A tryptophan, the bulkiest of the amino acids, sat between a leucine and an alanine on a strand of our target, a DUF1653 domain-containing protein from Faecalibaculum rodentium.

Target sequence: MSCIGFDTLHIGGQYRHFKGDVYTVIGAANDVDDMNSPLVVYMDASGILWARRLSDFMSEVDREKYPDADQDTRFKYIGERVEAV

The starting minibinder, 70 residues long, had no reliable predicted pose: QSTRRYNLIHRGPVPTDSVEEARRIRREELREIFGAPVTITSAEIIGPRRAEVVATVTPGPRFREVPPPD

In silico complex, binder last:
Amino acid sequence: MSCIGFDTLHIGGQYRHFKGDVYTVIGAANDVDDMNSPLVVYMDASGILWARRLSDFMSEVDREKYPDADQDTRFKYIGERVEAV
Amino acid sequence: QSTRRYNLIHRGPVPTDSVEEARRIRREELREIFGAPVTITSAEIIGPRRAEVVATVTPGPRFREVPPPD
Repeated sequence: MSCIGFDTLHIGGQYRHFKGDVYTVIGAANDVDDMNSPLVVYMDASGILWARRLSDFMSEVDREKYPDADQDTRFKYIGERVEAV
Repeated sequence: QSTRRYNLIHRGPVPTDSVEEARRIRREELREIFGAPVTITSAEIIGPRRAEVVATVTPGPRFREVPPPD
């Protein structure tokens, strides 16, 4: 079975982009013409929806372009909720 | 004229003990977010006040596919 598909994506989880912004993953979308290349749908703090290929979402930061990035992955899982207390 | 090539799959619990309420709540939430009809594919009680709902949405015109960012 695939170890990369929906089982590795934390739907409802918060992810930090390496440039600092935090997004919430809303779900995944199947491309009915290419079931091997699904998309991740995610939402920014303003409520705007975005999508990108799962392989791109899970990819590493381009260290040639961004050698000082504070994380190795383009998006880093940081939890399921904001801690209240 | 629009042809939709994507199905969004959403899975997650709704805080209720009622399967029918869970289906209604999740359908309305996703319909608001995506502006598109929602199909609930399953709903099951998985614990006290926890109903796991799986839904499929074919995104409407407000869905935006974005190229990979820098």

All structures and binding outcomes here came from computation, and none was measured.

## Round 1

The R5->I/F63->A variant, modelled with the target, seemingly bound no differently from the start. In the binder's loops, I5 met target A29 and A63 met target W50, but these nonpolar contacts brought no advantage. The start remained the current lead.

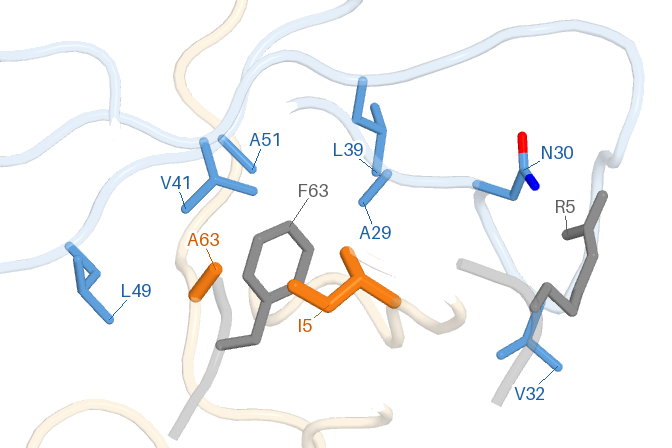
R5->I/F63->A near target A29, V32 and L49, with old side chains gray, new ones orange and target residues blue. Throughout, dashed lines are the polar contacts of just the one model drawn; the description keeps to bonds found in a majority of the models.

## Round 2

L8->F/V66->S left the binder's predicted hold as it was. A larger hydrophobe on its first strand and a polar loop residue yielded no definite pose, and neither was kept.

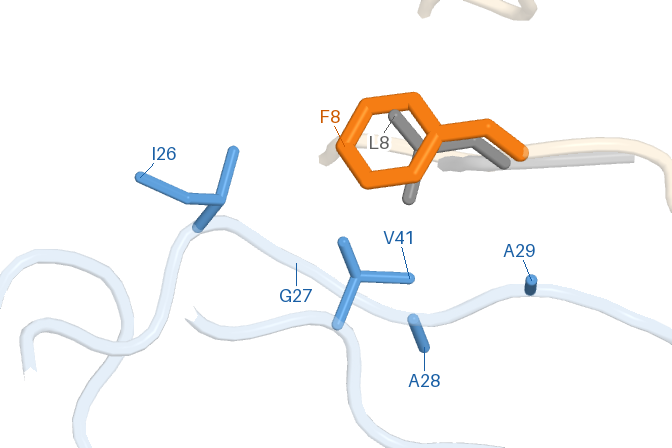
L8->F beside target G27 and V41.

## Round 3

Predicted binding was unchanged by I33->L/V66->K. With a reshaped helix side chain and an added loop charge, the binder's placement stayed uncertain. Both were dropped.

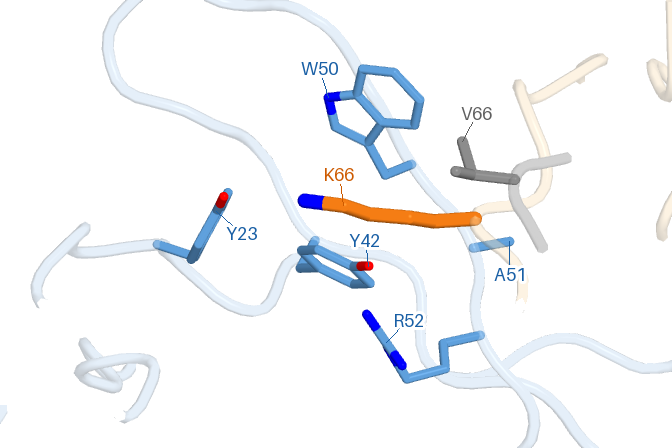
V66->K near target W50 and R52.

## Round 4

Modelled in complex, P69->A seemed no different as a binder. Removing proline probably loosened the tail, but no dependable pose emerged, so the start stayed.

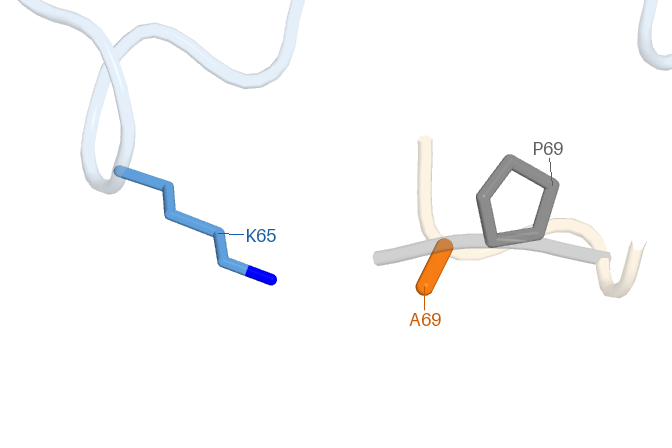
P69->A near target K65.

## Round 5

R11->Y tightened the predicted hold. The binder now took a defined pose, with Y11 on its first strand lying against target I26. In this setting, an aromatic ring probably suited that hydrophobic side chain better than charged arginine did. This became the current lead.

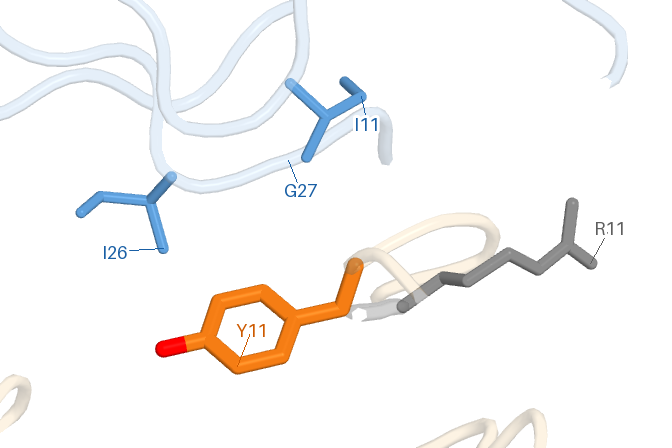
R11->Y beside target I11 and I26.

## Round 6

Binding-wise, Y11->R/D70->Q was predicted to be severely impaired, and it was rejected. The pose became uncertain. Besides undoing the tyrosine, the pair neutralized binder D70, which had formed salt bridges with target K19 and K65. The reversal alone might have explained the loss.

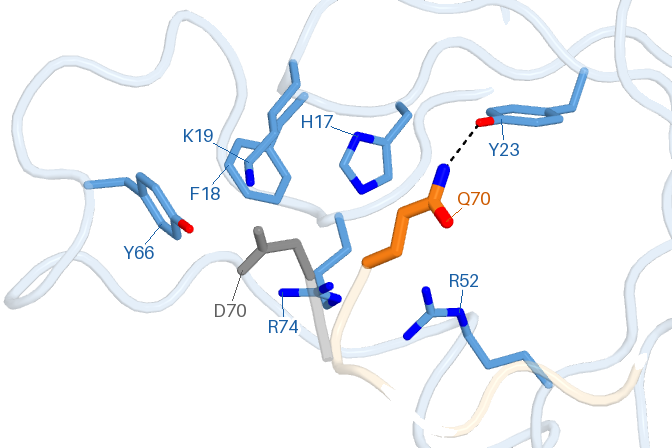
D70->Q among target H17, K19, Y66 and R74.

## Round 7

The modelled I33->L/R64->K variant was seemingly a stronger binder and became the current lead. Binder helix residue 33 eased away from target L49. In the binder's tail, K64 still lay against target I48 and W50, while the backbone hydrogen bond to target A51 passed to binder E65. The tail may have fitted better, but neither change could be credited alone.

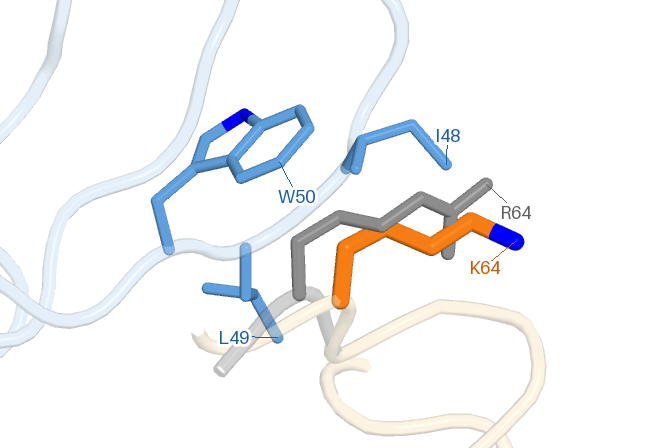
R64->K beside target I48, L49 and W50.

## Round 8

Y11->R/P67->L left the computed hold much looser and was discarded. No reliable pose survived. Binder Y11 had covered target I26, and P67 in the tail had rested on target W50 and R52, so losing either ring could have mattered.

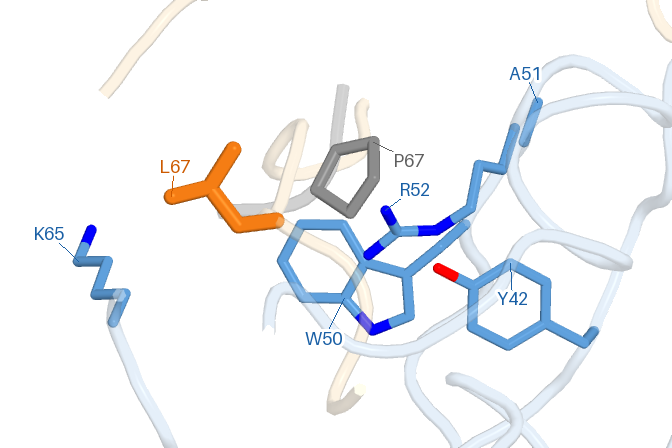
P67->L near target W50 and R52.

## Round 9

Predicted binding was greatly impaired by R5->L/V66->Y, and the current lead stood. Binder loop residue 5 kept its contacts with target V32, while the new tail tyrosine only grazed target A51. Binder L8 left target G27 and V41, and binder E65 lost its bond to target A51. Packing appeared elsewhere, however, so the contacts only partly explained the drop.

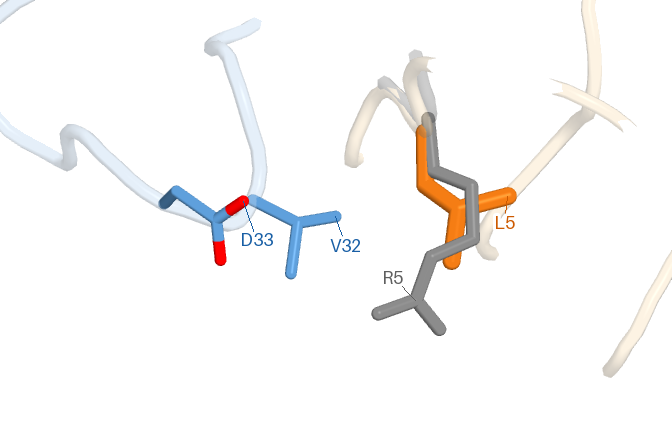
R5->L beside target V32 and D33.

## Round 10

In the modelled complex, R5->K/L8->I seemed a weaker binder, so it was set aside. Lysine preserved the contacts with target V32. On the binder's strand, leucine had nestled against target G27 and V41, whereas isoleucine merely brushed the surface. Its branching may have fitted this design poorly, though that change was not isolated.

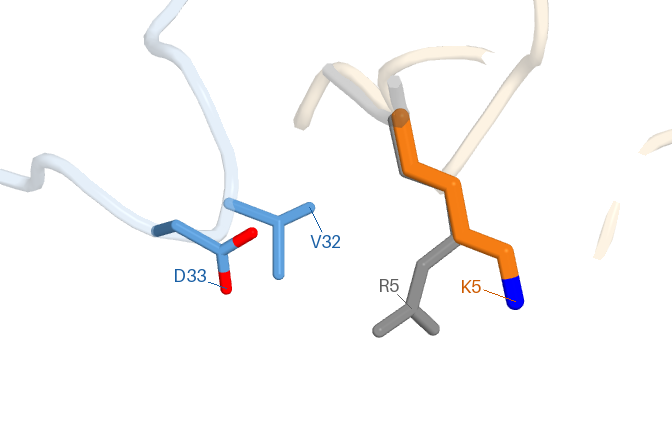
R5->K beside target V32 and D33.

## Round 11

H10->F/Y11->R loosened the predicted hold sharply and was not kept. Binder F10 lay on target A29 and V41, and R11 found no steady partner. Backbone hydrogen bonds to target A28, N30 and V32 vanished, suggesting that the binder's strand had slipped out of its pairing.

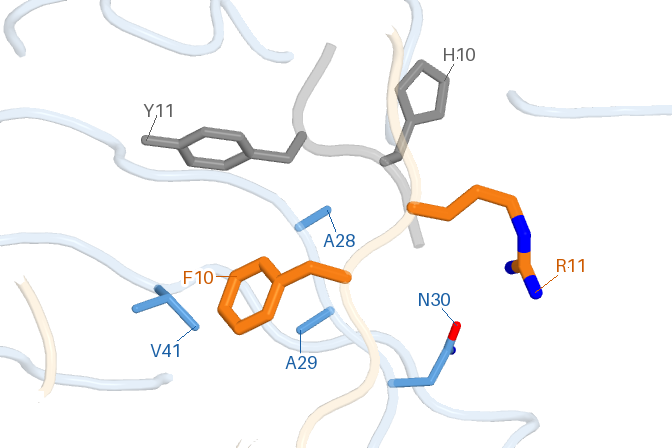
H10->F/Y11->R near target A28, A29 and V41.

## Round 12

Binding-wise, L8->N/Y11->F was computed to be far poorer, and it was dropped. The pose was no longer defined. Asparagine put a polar amide where leucine had met target V41, a plausible penalty, though the missing tyrosine hydroxyl might also have contributed.

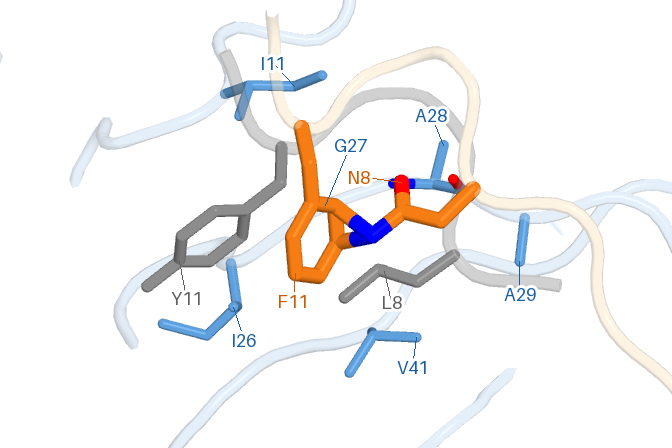
L8->N/Y11->F near target I26, G27 and V41.

## Round 13

The R4->Y/F63->V variant, as modelled, seemed a much weaker binder and was rejected. It had no settled placement. Binder R4 had only skimmed target D31, whereas F63 in the tail had spanned target L49, W50 and A51, making the lost ring the likelier cause.

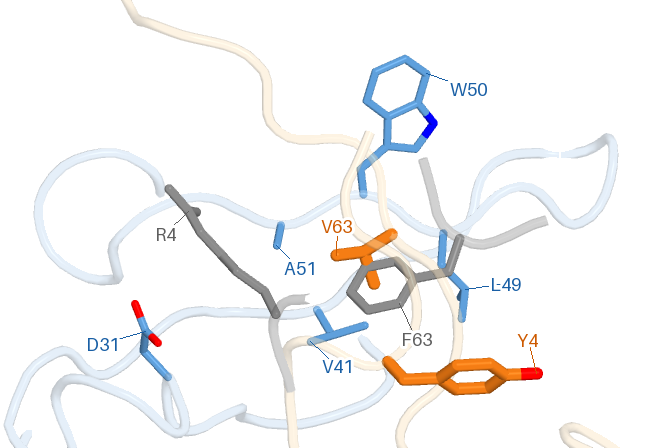
R4->Y/F63->V near target D31, L49 and W50.

## Round 14

F63->V/P67->Y left the expected hold looser, and the current lead stayed. The smaller valine reached only target L49, and tyrosine failed to replace proline against target W50 and R52. Binder E65 and D70 also lost contacts, suggesting a poorly seated tail that new packing by binder Y6 could not offset.

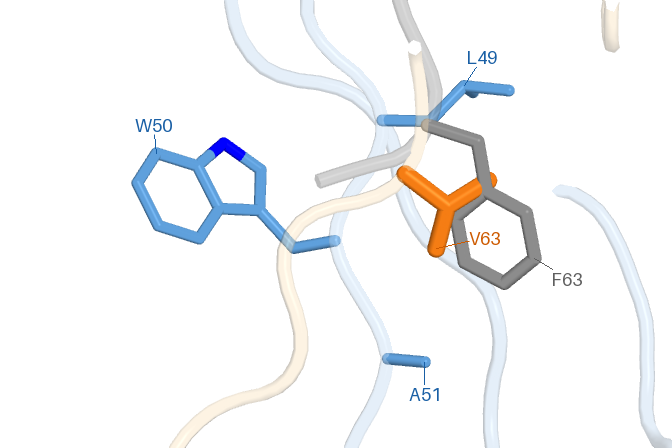
F63->V beside target L49, W50 and A51.

## Round 15

Predicted binding improved with H10->F alone, which was carried forward. This binder strand position gave up its backbone bond and packing with target A28 and settled against target I26. Better hydrophobic burial probably outweighed those losses. The same change had fared badly alongside Y11->R, showing how a pair could hide a useful member.

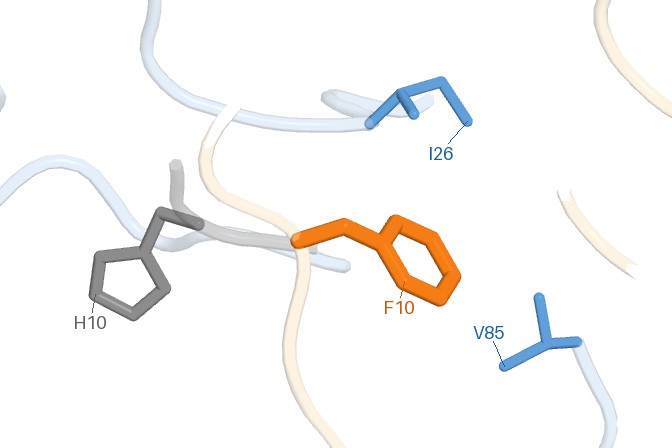
H10->F near target I26 and V85.

## Round 16

Modelled with the target, I9->F/F34->N was seemingly a stronger binder and became the current lead. Binder F9 kept the backbone bond to target A28 and added packing there, while N34 on the helix hardly reached target L49, where phenylalanine had rested. Binder F63 gained contact with target V41, and binder E65 a backbone bond to target L49. A fuller strand contact, a less bulky helix or both may have helped.

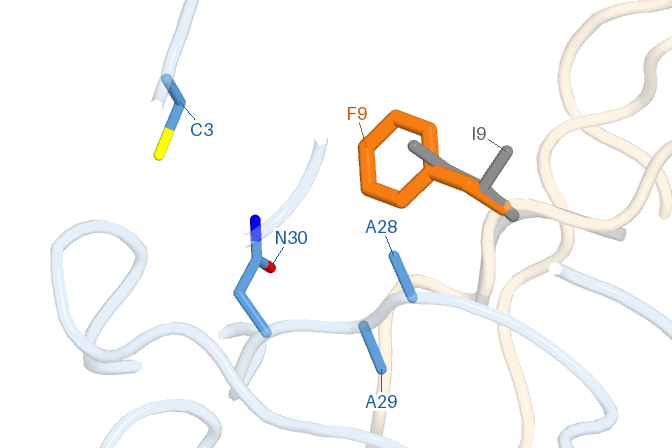
I9->F near target C3, A28 and N30.

## Round 17

Y11->R left the predicted hold as it was, and tyrosine stayed. By now the tyrosine rested on target I11, and arginine instead reached target F6. With binder F10 covering target I26, the interface apparently no longer depended on a ring at position 11.

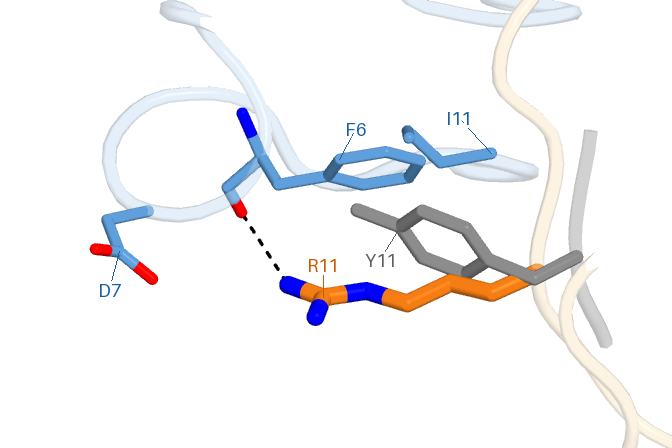
Y11->R near target F6, D7 and I11.

## Round 18

Binding-wise, L8->I was predicted to be unchanged, and it was not adopted. Isoleucine lost target G27 but stayed against target V41, which it had only brushed in round 10. That hydrophobic contact seemingly sufficed here.

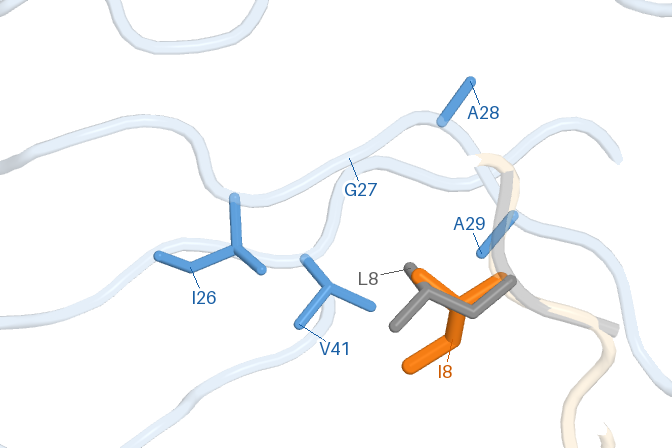
L8->I beside target G27 and V41.

## Round 19

The modelled R62->Q/V66->I variant seemed no different as a binder, so the current lead stood. In the tail, glutamine lost arginine's contacts with target G47 but kept the backbone bond to target L49, suggesting that the side chain mattered little. Isoleucine, like valine, just grazed target W50.

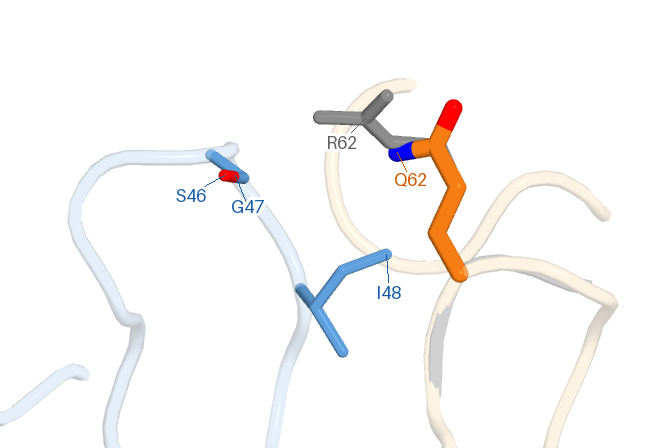
R62->Q near target S46, G47 and I48.

## What the target wanted

The best design came from round 16 and carried I9->F/H10->F/R11->Y/I33->L/F34->N/R64->K. It had a confidently modelled interface and was predicted to bind far better than the start.

Final sequence: QSTRRYNLFFYGPVPTDSVEEARRIRREELRELNGAPVTITSAEIIGPRRAEVVATVTPGPRFKEVPPPD

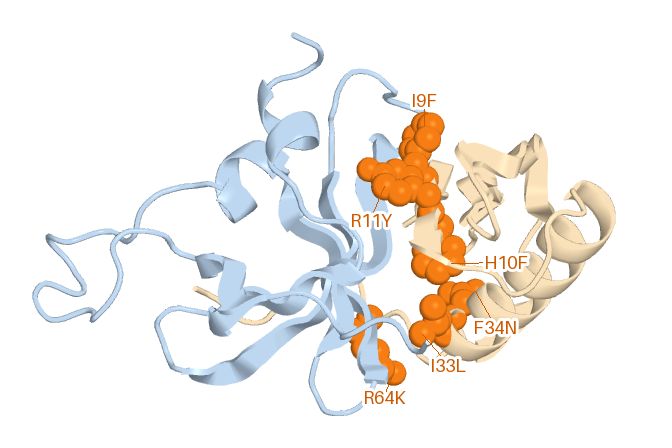
The final complex, with the target pale blue, the binder pale orange and the changed side chains as orange spheres.

The predictions favored backbone pairing along two binder segments. The first, residues 5 to 11, hydrogen-bonded to target A28, N30 and V32. It did best with leucine or isoleucine at 8 against target V41 and an aromatic ring over target I26, supplied first by binder Y11 and later by F10. Binder F9 added packing on target A28, though it arrived with another change.

The second segment, the tail, paired with target L49 and A51 and laid binder F63, K64, P67 and P68 against target W50. It ended in acidic D70, matched to target K19 and K65. The predictions favored keeping the large ring at 63, proline at 67 and the acid at 70, although this evidence came from paired changes.

They argued against designs with a polar residue at binder position 8, a smaller side chain at 63 or a bulky replacement at 67. Arginine at 11 matched tyrosine only late, after neighboring positions and the helix had changed, so each preference depended on the design around it.